The target is PCu(A)C from Betaproteobacteria, a copper chaperone. The site combines a methionine-rich surface of beta strands, an exposed strand whose backbone is available for pairing, and neighbouring loops, including a C-terminal tail rich in glycine and histidine.

Target sequence: MKRNTLLNTLLAALVGFGLSSMAQAQNAKVGSMQIENAYTRATVPGQQVAGGFMKIENKGAADQLISASSPVSGEVQLHEMAMEGNVMKMRQVKDIPVPAGGAIELKPGGLHLMFMNIKVPLTAGQTVPVKLKFAKAGEVEVKMPVNAMGNPGAGHGGAMKH

The starting binder, a 72-residue miniprotein: DDDLPLEITRITAYDEARDEIIRYEIERRGDRAKLTTVVEDAQGNKRTFEDKQKGLSDENLFYIGRFMIDSQ

At the start, Thr48 and Glu50 in the binder's fourth strand form backbone hydrogen bonds with target Met88 and Met90. The binder's helix lies alongside, reaching from the target loop around Gln47 across Phe53 and Met90 to Met81.

All structures and outcomes here are computed predictions, not measurements. Each round makes one or two substitutions in the reference, meaning the best design so far, and is judged against it.

## Round 1: Y63N+R66Y

Y63N+R66Y is predicted to destabilize the complex severely. In the reference helix, Tyr63 rests against target Val44 and Gln47, while Arg66 only grazes target Ala154. The variant cannot be placed reliably on the target, so its contacts are unknown. Losing the aromatic ring at position 63 is a plausible cause, but the two effects cannot be separated. Neither substitution is kept.

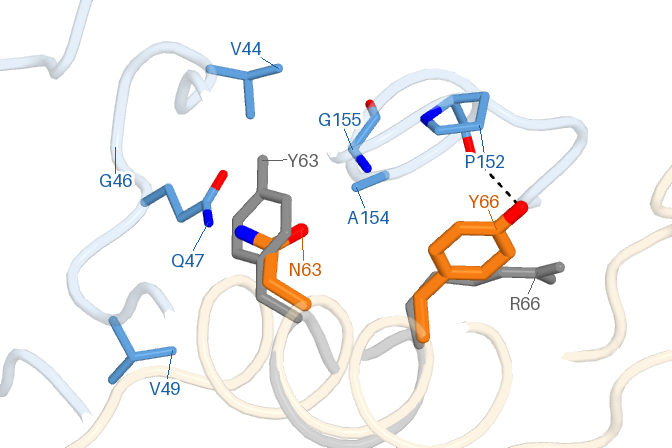
Y63N+R66Y near target Val44, Gln47 and Ala154, with old side chains in gray, new ones in orange and target residues in blue. Each close-up shows one of several predicted models, with close polar atoms joined by dashes; the text counts only contacts that most of the models share.

## Round 2: F62V+D70E

F62V+D70E, placed in the reference, seems favorable to predicted binding. Shrinking helix residue Phe62 to valine gives up its contact with target Met160. Asp70 brushes target Asn151 and Ala154, whereas the longer Glu70 brushes target Arg41, Ala154 and Gly155. Attraction to the arginine might help, though the contact is faint and neither substitution is tested alone. Both enter the reference.

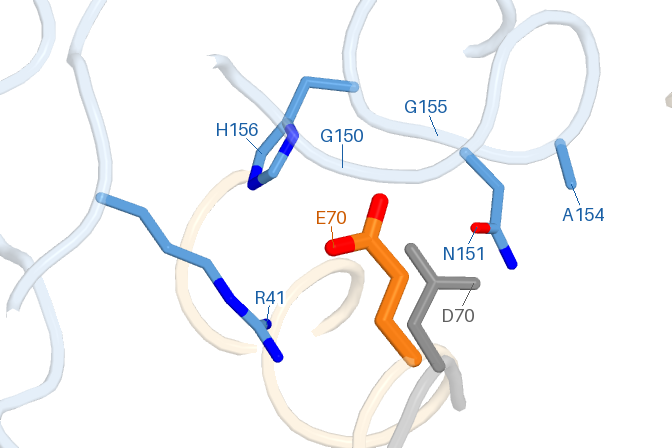
D70E with target Arg41, Asn151, Ala154 and Gly155.

## Round 3: F49I+R66I

The F49I+R66I variant is predicted to bind far worse. In the reference, Phe49 on the fourth strand lies against target Met88, and Arg66 now donates a hydrogen bond to the backbone of target Ala154. Isoleucine offers neither a flat ring nor a side-chain donor, so either loss could matter. No dependable model of the complex emerges, and the reference stays.

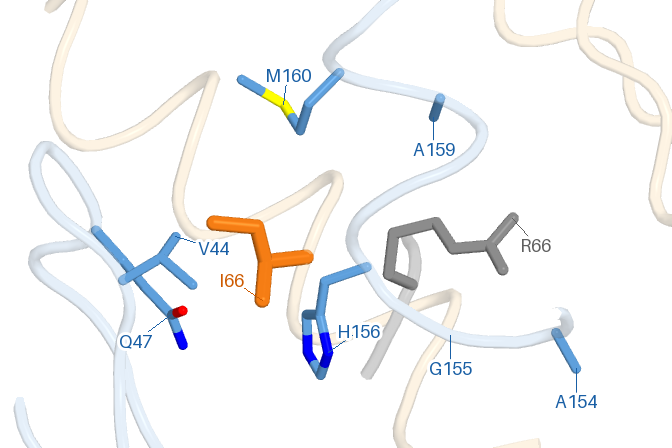
R66I, laid onto the earlier design's pose, near target Ala154, Gly155 and His156.

## Round 4: R66G+F67Y

The thing to know about R66G+F67Y is that it greatly weakens the modelled interaction. Binder Phe67 sits in a largely nonpolar patch formed by target Gly51, Phe53, Met90, His112 and Met114. The variant docks differently, with Tyr67 merely grazing target Arg41 and Gly66 lacking the bond to target Ala154. A hydroxyl may be costly to bury in that patch, and glycine may also loosen the helix. The pair is dropped.

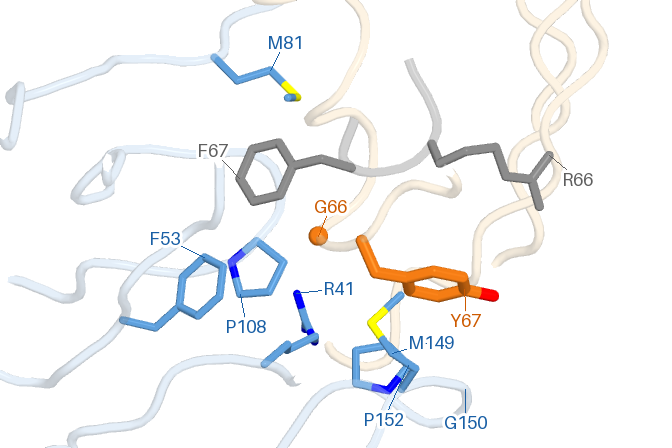
R66G+F67Y with target Arg41, Phe53 and Met81.

## Round 5: A13E

For predicted engagement of the target, A13E is an improvement. Ala13, in the binder's first strand, skims target His162, and Glu13 has no consistent partner in this model. The contacts therefore do not explain the gain. Glu13 is carried forward.

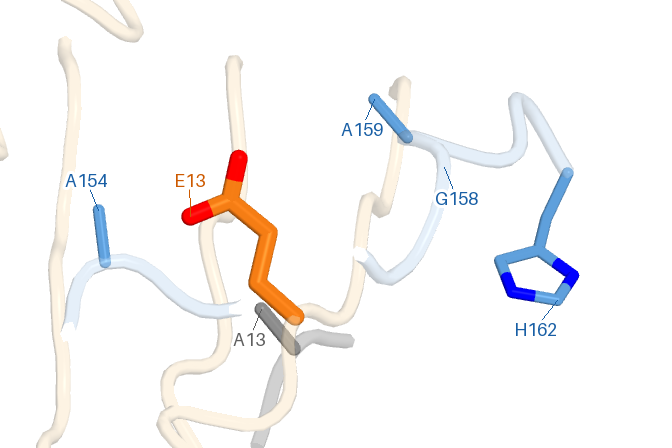
A13E with target Ala154, Gly158 and His162.

## Round 6: E16P

E16P leaves the computed stability of the complex about unchanged. Binder Glu16 lies in a loop with no lasting target contact, and proline only just reaches target His156. The loop apparently tolerates a more rigid backbone without benefiting from it, and Glu16 remains.

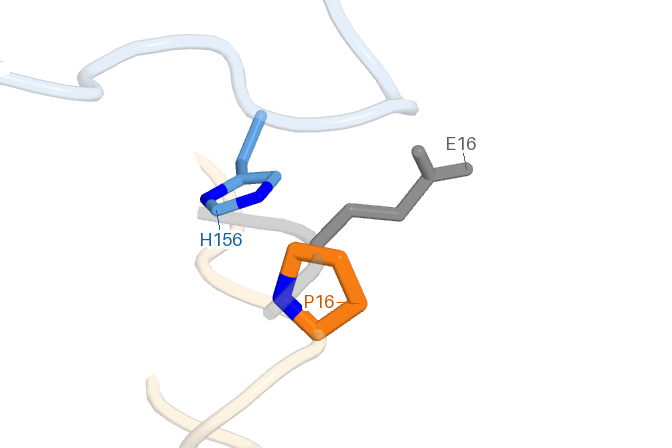
E16P beside target His156.

## Round 7: E50H+Y63E

E50H+Y63E appears unfavorable to predicted binding. His50 preserves the backbone pairing with target Met88 and Met90, but leans on target Val87 in place of Lys89. Glu63 still touches target Gln47 and gains hydrogen bonds to the backbone of target Gln48 and Val49, while losing the tyrosine's contacts with target Val44 and Gly46. Binder Leu56, Asn60 and Ile64 each lose a contact too. The new bonds may be poor compensation for the ring, although His50 could share the blame. Neither is kept.

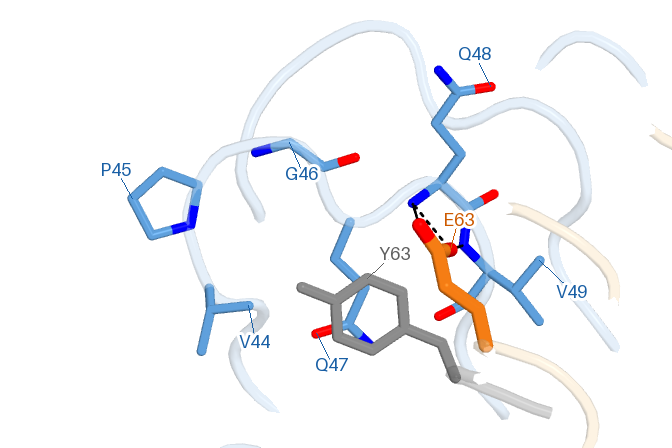
Y63E along the target stretch from Val44 to Val49.

## Round 8: N60D

The N60D variant is expected to bind worse. Asn60, early in the helix, nestles against target Gln48 and forms hydrogen bonds with both its backbone and its side chain. Asp60 retains only the backbone bond, and binder Ile64 loses touch with target Met90 and Met114. The aspartate side chain is similar in size but cannot donate hydrogen bonds, which suggests that this loop suits an amide able to both donate and accept. Asn60 stays.

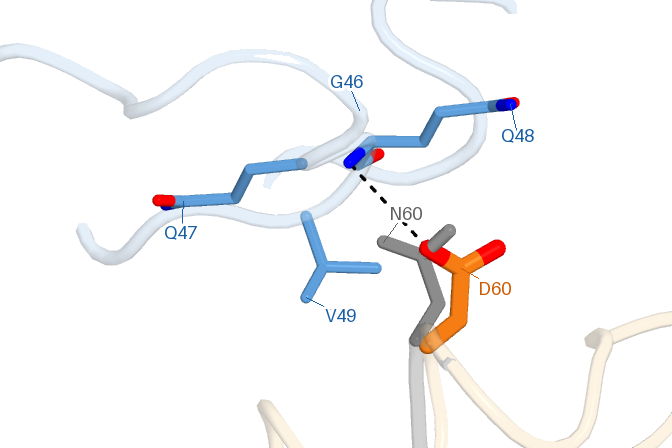
N60D with target Gly46, Gln48 and Val49.

## Round 9: R10L

R10L weakens the predicted interaction. Neither arginine nor leucine at this first-strand position holds a stable target contact in these models. Binder Ile64 loses its contact with target Met114, but nothing local accounts for the result. The reference keeps Arg10.

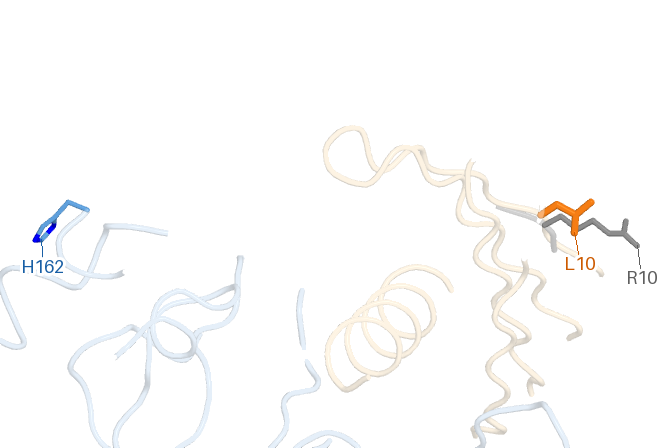
R10L near target His162.

## Round 10: E50Y

The outcome of E50Y for computed engagement is essentially no change. Like Glu50, Tyr50 pairs with the backbone of target Met88 and Met90 and lies against target Lys89. Main-chain bonds need no particular side chain, which may explain the tolerance. The contact between binder Ile64 and target Met114 disappears here too, so that loss alone need not be costly. E50Y is not adopted.

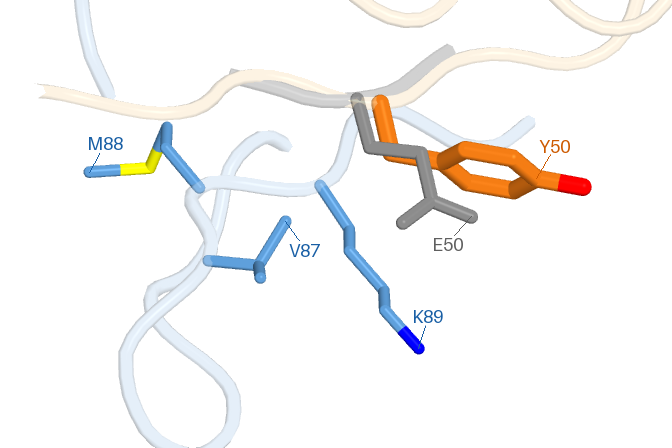
E50Y beside target Val87, Met88 and Lys89.

## Round 11: D15L

D15L leaves the modelled complex about as stable as before. Asp15, in the first strand, has no regular target partner, and leucine merely brushes target Gly155. So slight a touch probably buries little nonpolar surface. Asp15 is retained.

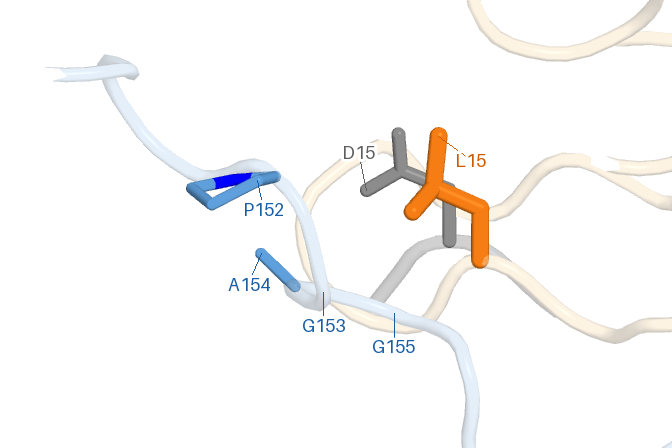
D15L near the target stretch from Pro152 to Gly155.

## Round 12: Y63L

Placed in the reference, Y63L is unfavorable to predicted binding. Tyr63 spans target Val44, Gly46 and Gln47, whereas leucine reaches only Gln47. The binder shifts, separating its Ile64 from target Met90 and Met114, and its Phe67 from target Gly51. Hydrophobicity alone seems insufficient here: the broad ring probably helps seat the helix, consistent with the paired substitutions that put asparagine or glutamate at this position. Tyr63 stays.

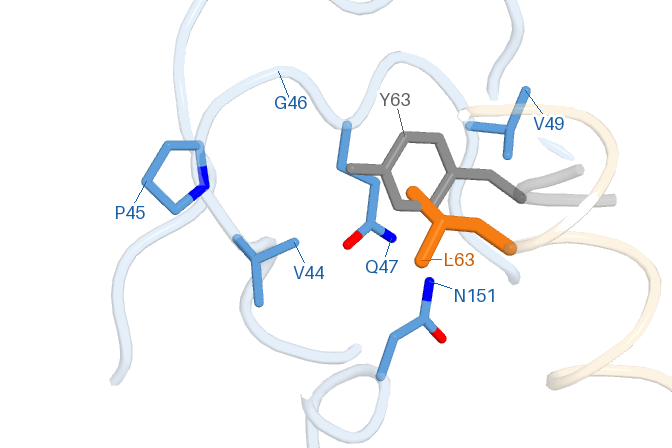
Y63L with target Val44, Gly46 and Gln47.

## Round 13: Q53N

The Q53N variant is predicted to bind about as well as the reference. Gln53, on the fourth strand, lightly touches target His79, Met90 and Met116. The shorter asparagine loses these contacts, and binder Asp51 comes away from target Met90. They evidently contribute little, and the reference is unchanged.

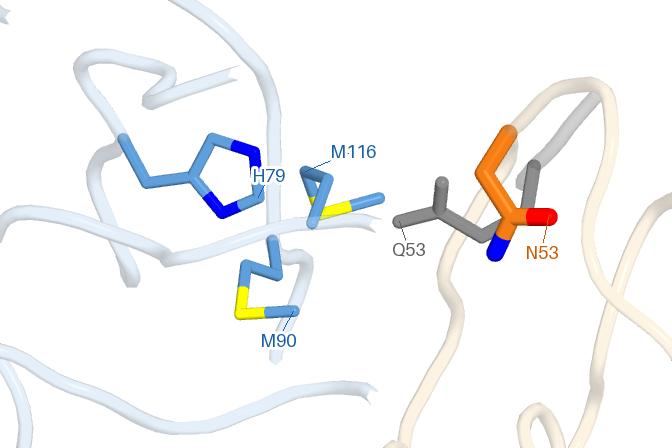
Q53N with target His79, Met90 and Met116.

## Round 14: N60L

The main point about N60L is that it sharply weakens the predicted interaction. Leucine still lies against target Gln48, but its side chain cannot form hydrogen bonds. The binder shifts, and its Leu56 and Ile64 both lose target Val49. Binder Tyr63 leaves target Val44 for contact with Gln48 and a bond to the Gly46 backbone. Together with the milder loss for aspartate, which keeps one bond, this suggests that the hydrogen bonds of Asn60 position the surrounding packing. N60L is discarded.

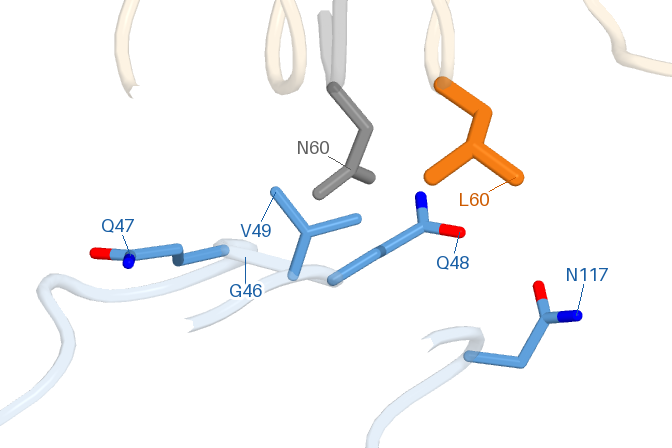
N60L with target Gly46, Gln48 and Val49.

## Round 15: D51T

D51T improves computed engagement of the target. Asp51, on the fourth strand, already touches target Met90; threonine maintains that contact and adds a hydrogen bond to the methionine's backbone. Threonine has a hydroxyl for bonding, a methyl group suited to a nonpolar neighbour and a branched shape that favors strands, any of which may contribute. Thr51 joins the reference.

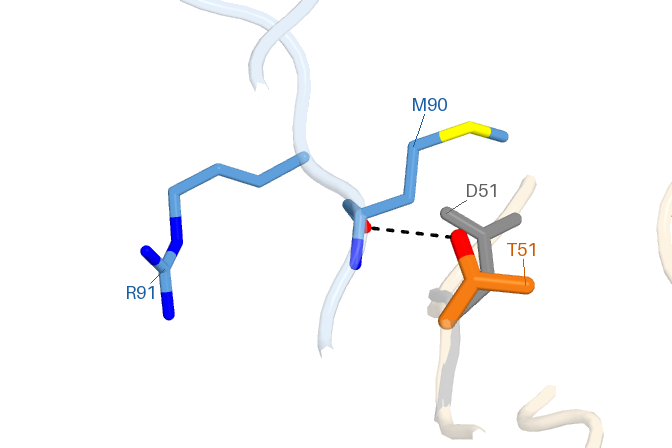
D51T beside target Met90 and Arg91.

## Round 16: N45Q

N45Q leaves the predicted stability of the complex much the same. Neither amide makes a persistent target contact from this part of the fourth strand, so the extra methylene presumably has little to act on. Asn45 remains.

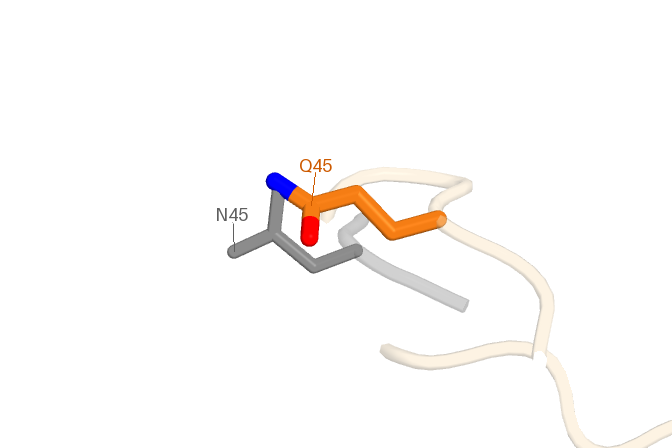
N45Q, with no target residue close enough to be drawn.

## Round 17: L56F+E59I

L56F+E59I seems unfavorable to modelled binding. In the loop before the helix, Phe56 touches target Val49 and Met116, as leucine does. Ile59 gives up the glutamate's contact with target Gly46 and only skims target Met160. Binder Ser71 gains a backbone hydrogen bond with target Gly109, but binder Thr51 and Ile64 lose their packing against target Met90, and Ile64 also loses target Met114. The larger ring may push its neighbours away, though E59I could equally be responsible. Neither is kept.

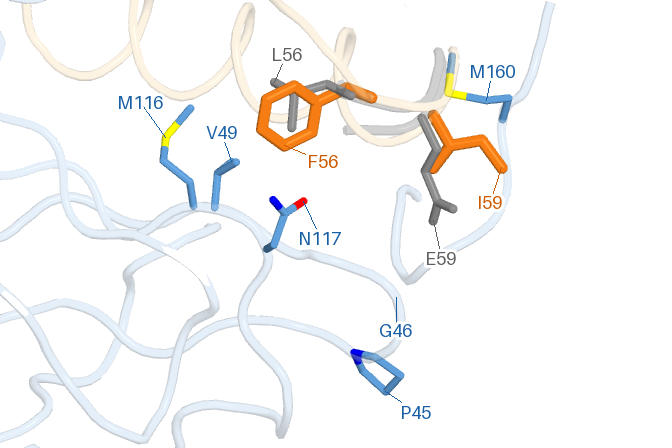
L56F+E59I with target Gly46, Val49, Met116 and Met160.

## The resulting design

The best design is the reference from round 15, carrying A13E+D51T+F62V+D70E. It is predicted to bind far better than the start, and its interface is modelled with confidence.

Final sequence: DDDLPLEITRITEYDEARDEIIRYEIERRGDRAKLTTVVEDAQGNKRTFETKQKGLSDENLVYIGRFMIESQ

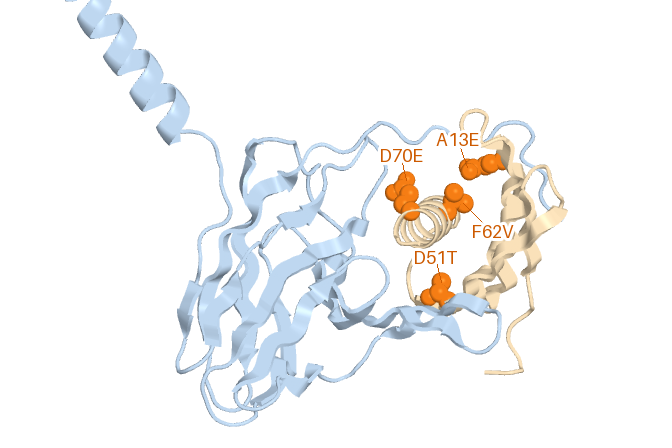
The final complex, with the target in pale blue, the binder in pale orange and the side chains of A13E+D51T+F62V+D70E as orange spheres.

## What this target wants

The predictions favor a binder strand paired with target Met88 and Met90 through positions 48 and 50. Position 50 accepts glutamate or tyrosine, while position 51 does better with threonine than aspartate. Beside this strand, binder Leu56, Ile64, Phe67 and Met68 cover the methionine-rich surface with nonpolar side chains, and Phe49 rests on target Met88. Replacing Phe49, Leu56 or Phe67 looks risky, although each is changed only as part of a pair.

The clearest preferences lie at the target loop from Val44 to Gln48. Here the predictions favor a hydrogen-bonding amide at binder position 60 and a broad aromatic ring at 63. They argue against leucine at either position, and against aspartate at 60.

Near the target's tail, they favor binder Arg10 over leucine and Glu13 over alanine. In the final model, though not in their own rounds, Arg10 rests on target His162 and Glu13 bonds to target His156. Binder Arg66 bonds to target Ala154 and His156 and seems worth keeping: every variant lacking it is predicted to bind far worse, although each carries a second substitution. Val62 and Glu70 are favored as a pair, while the substitutions tried at binder positions 15, 16, 45 and 53 make little predicted difference.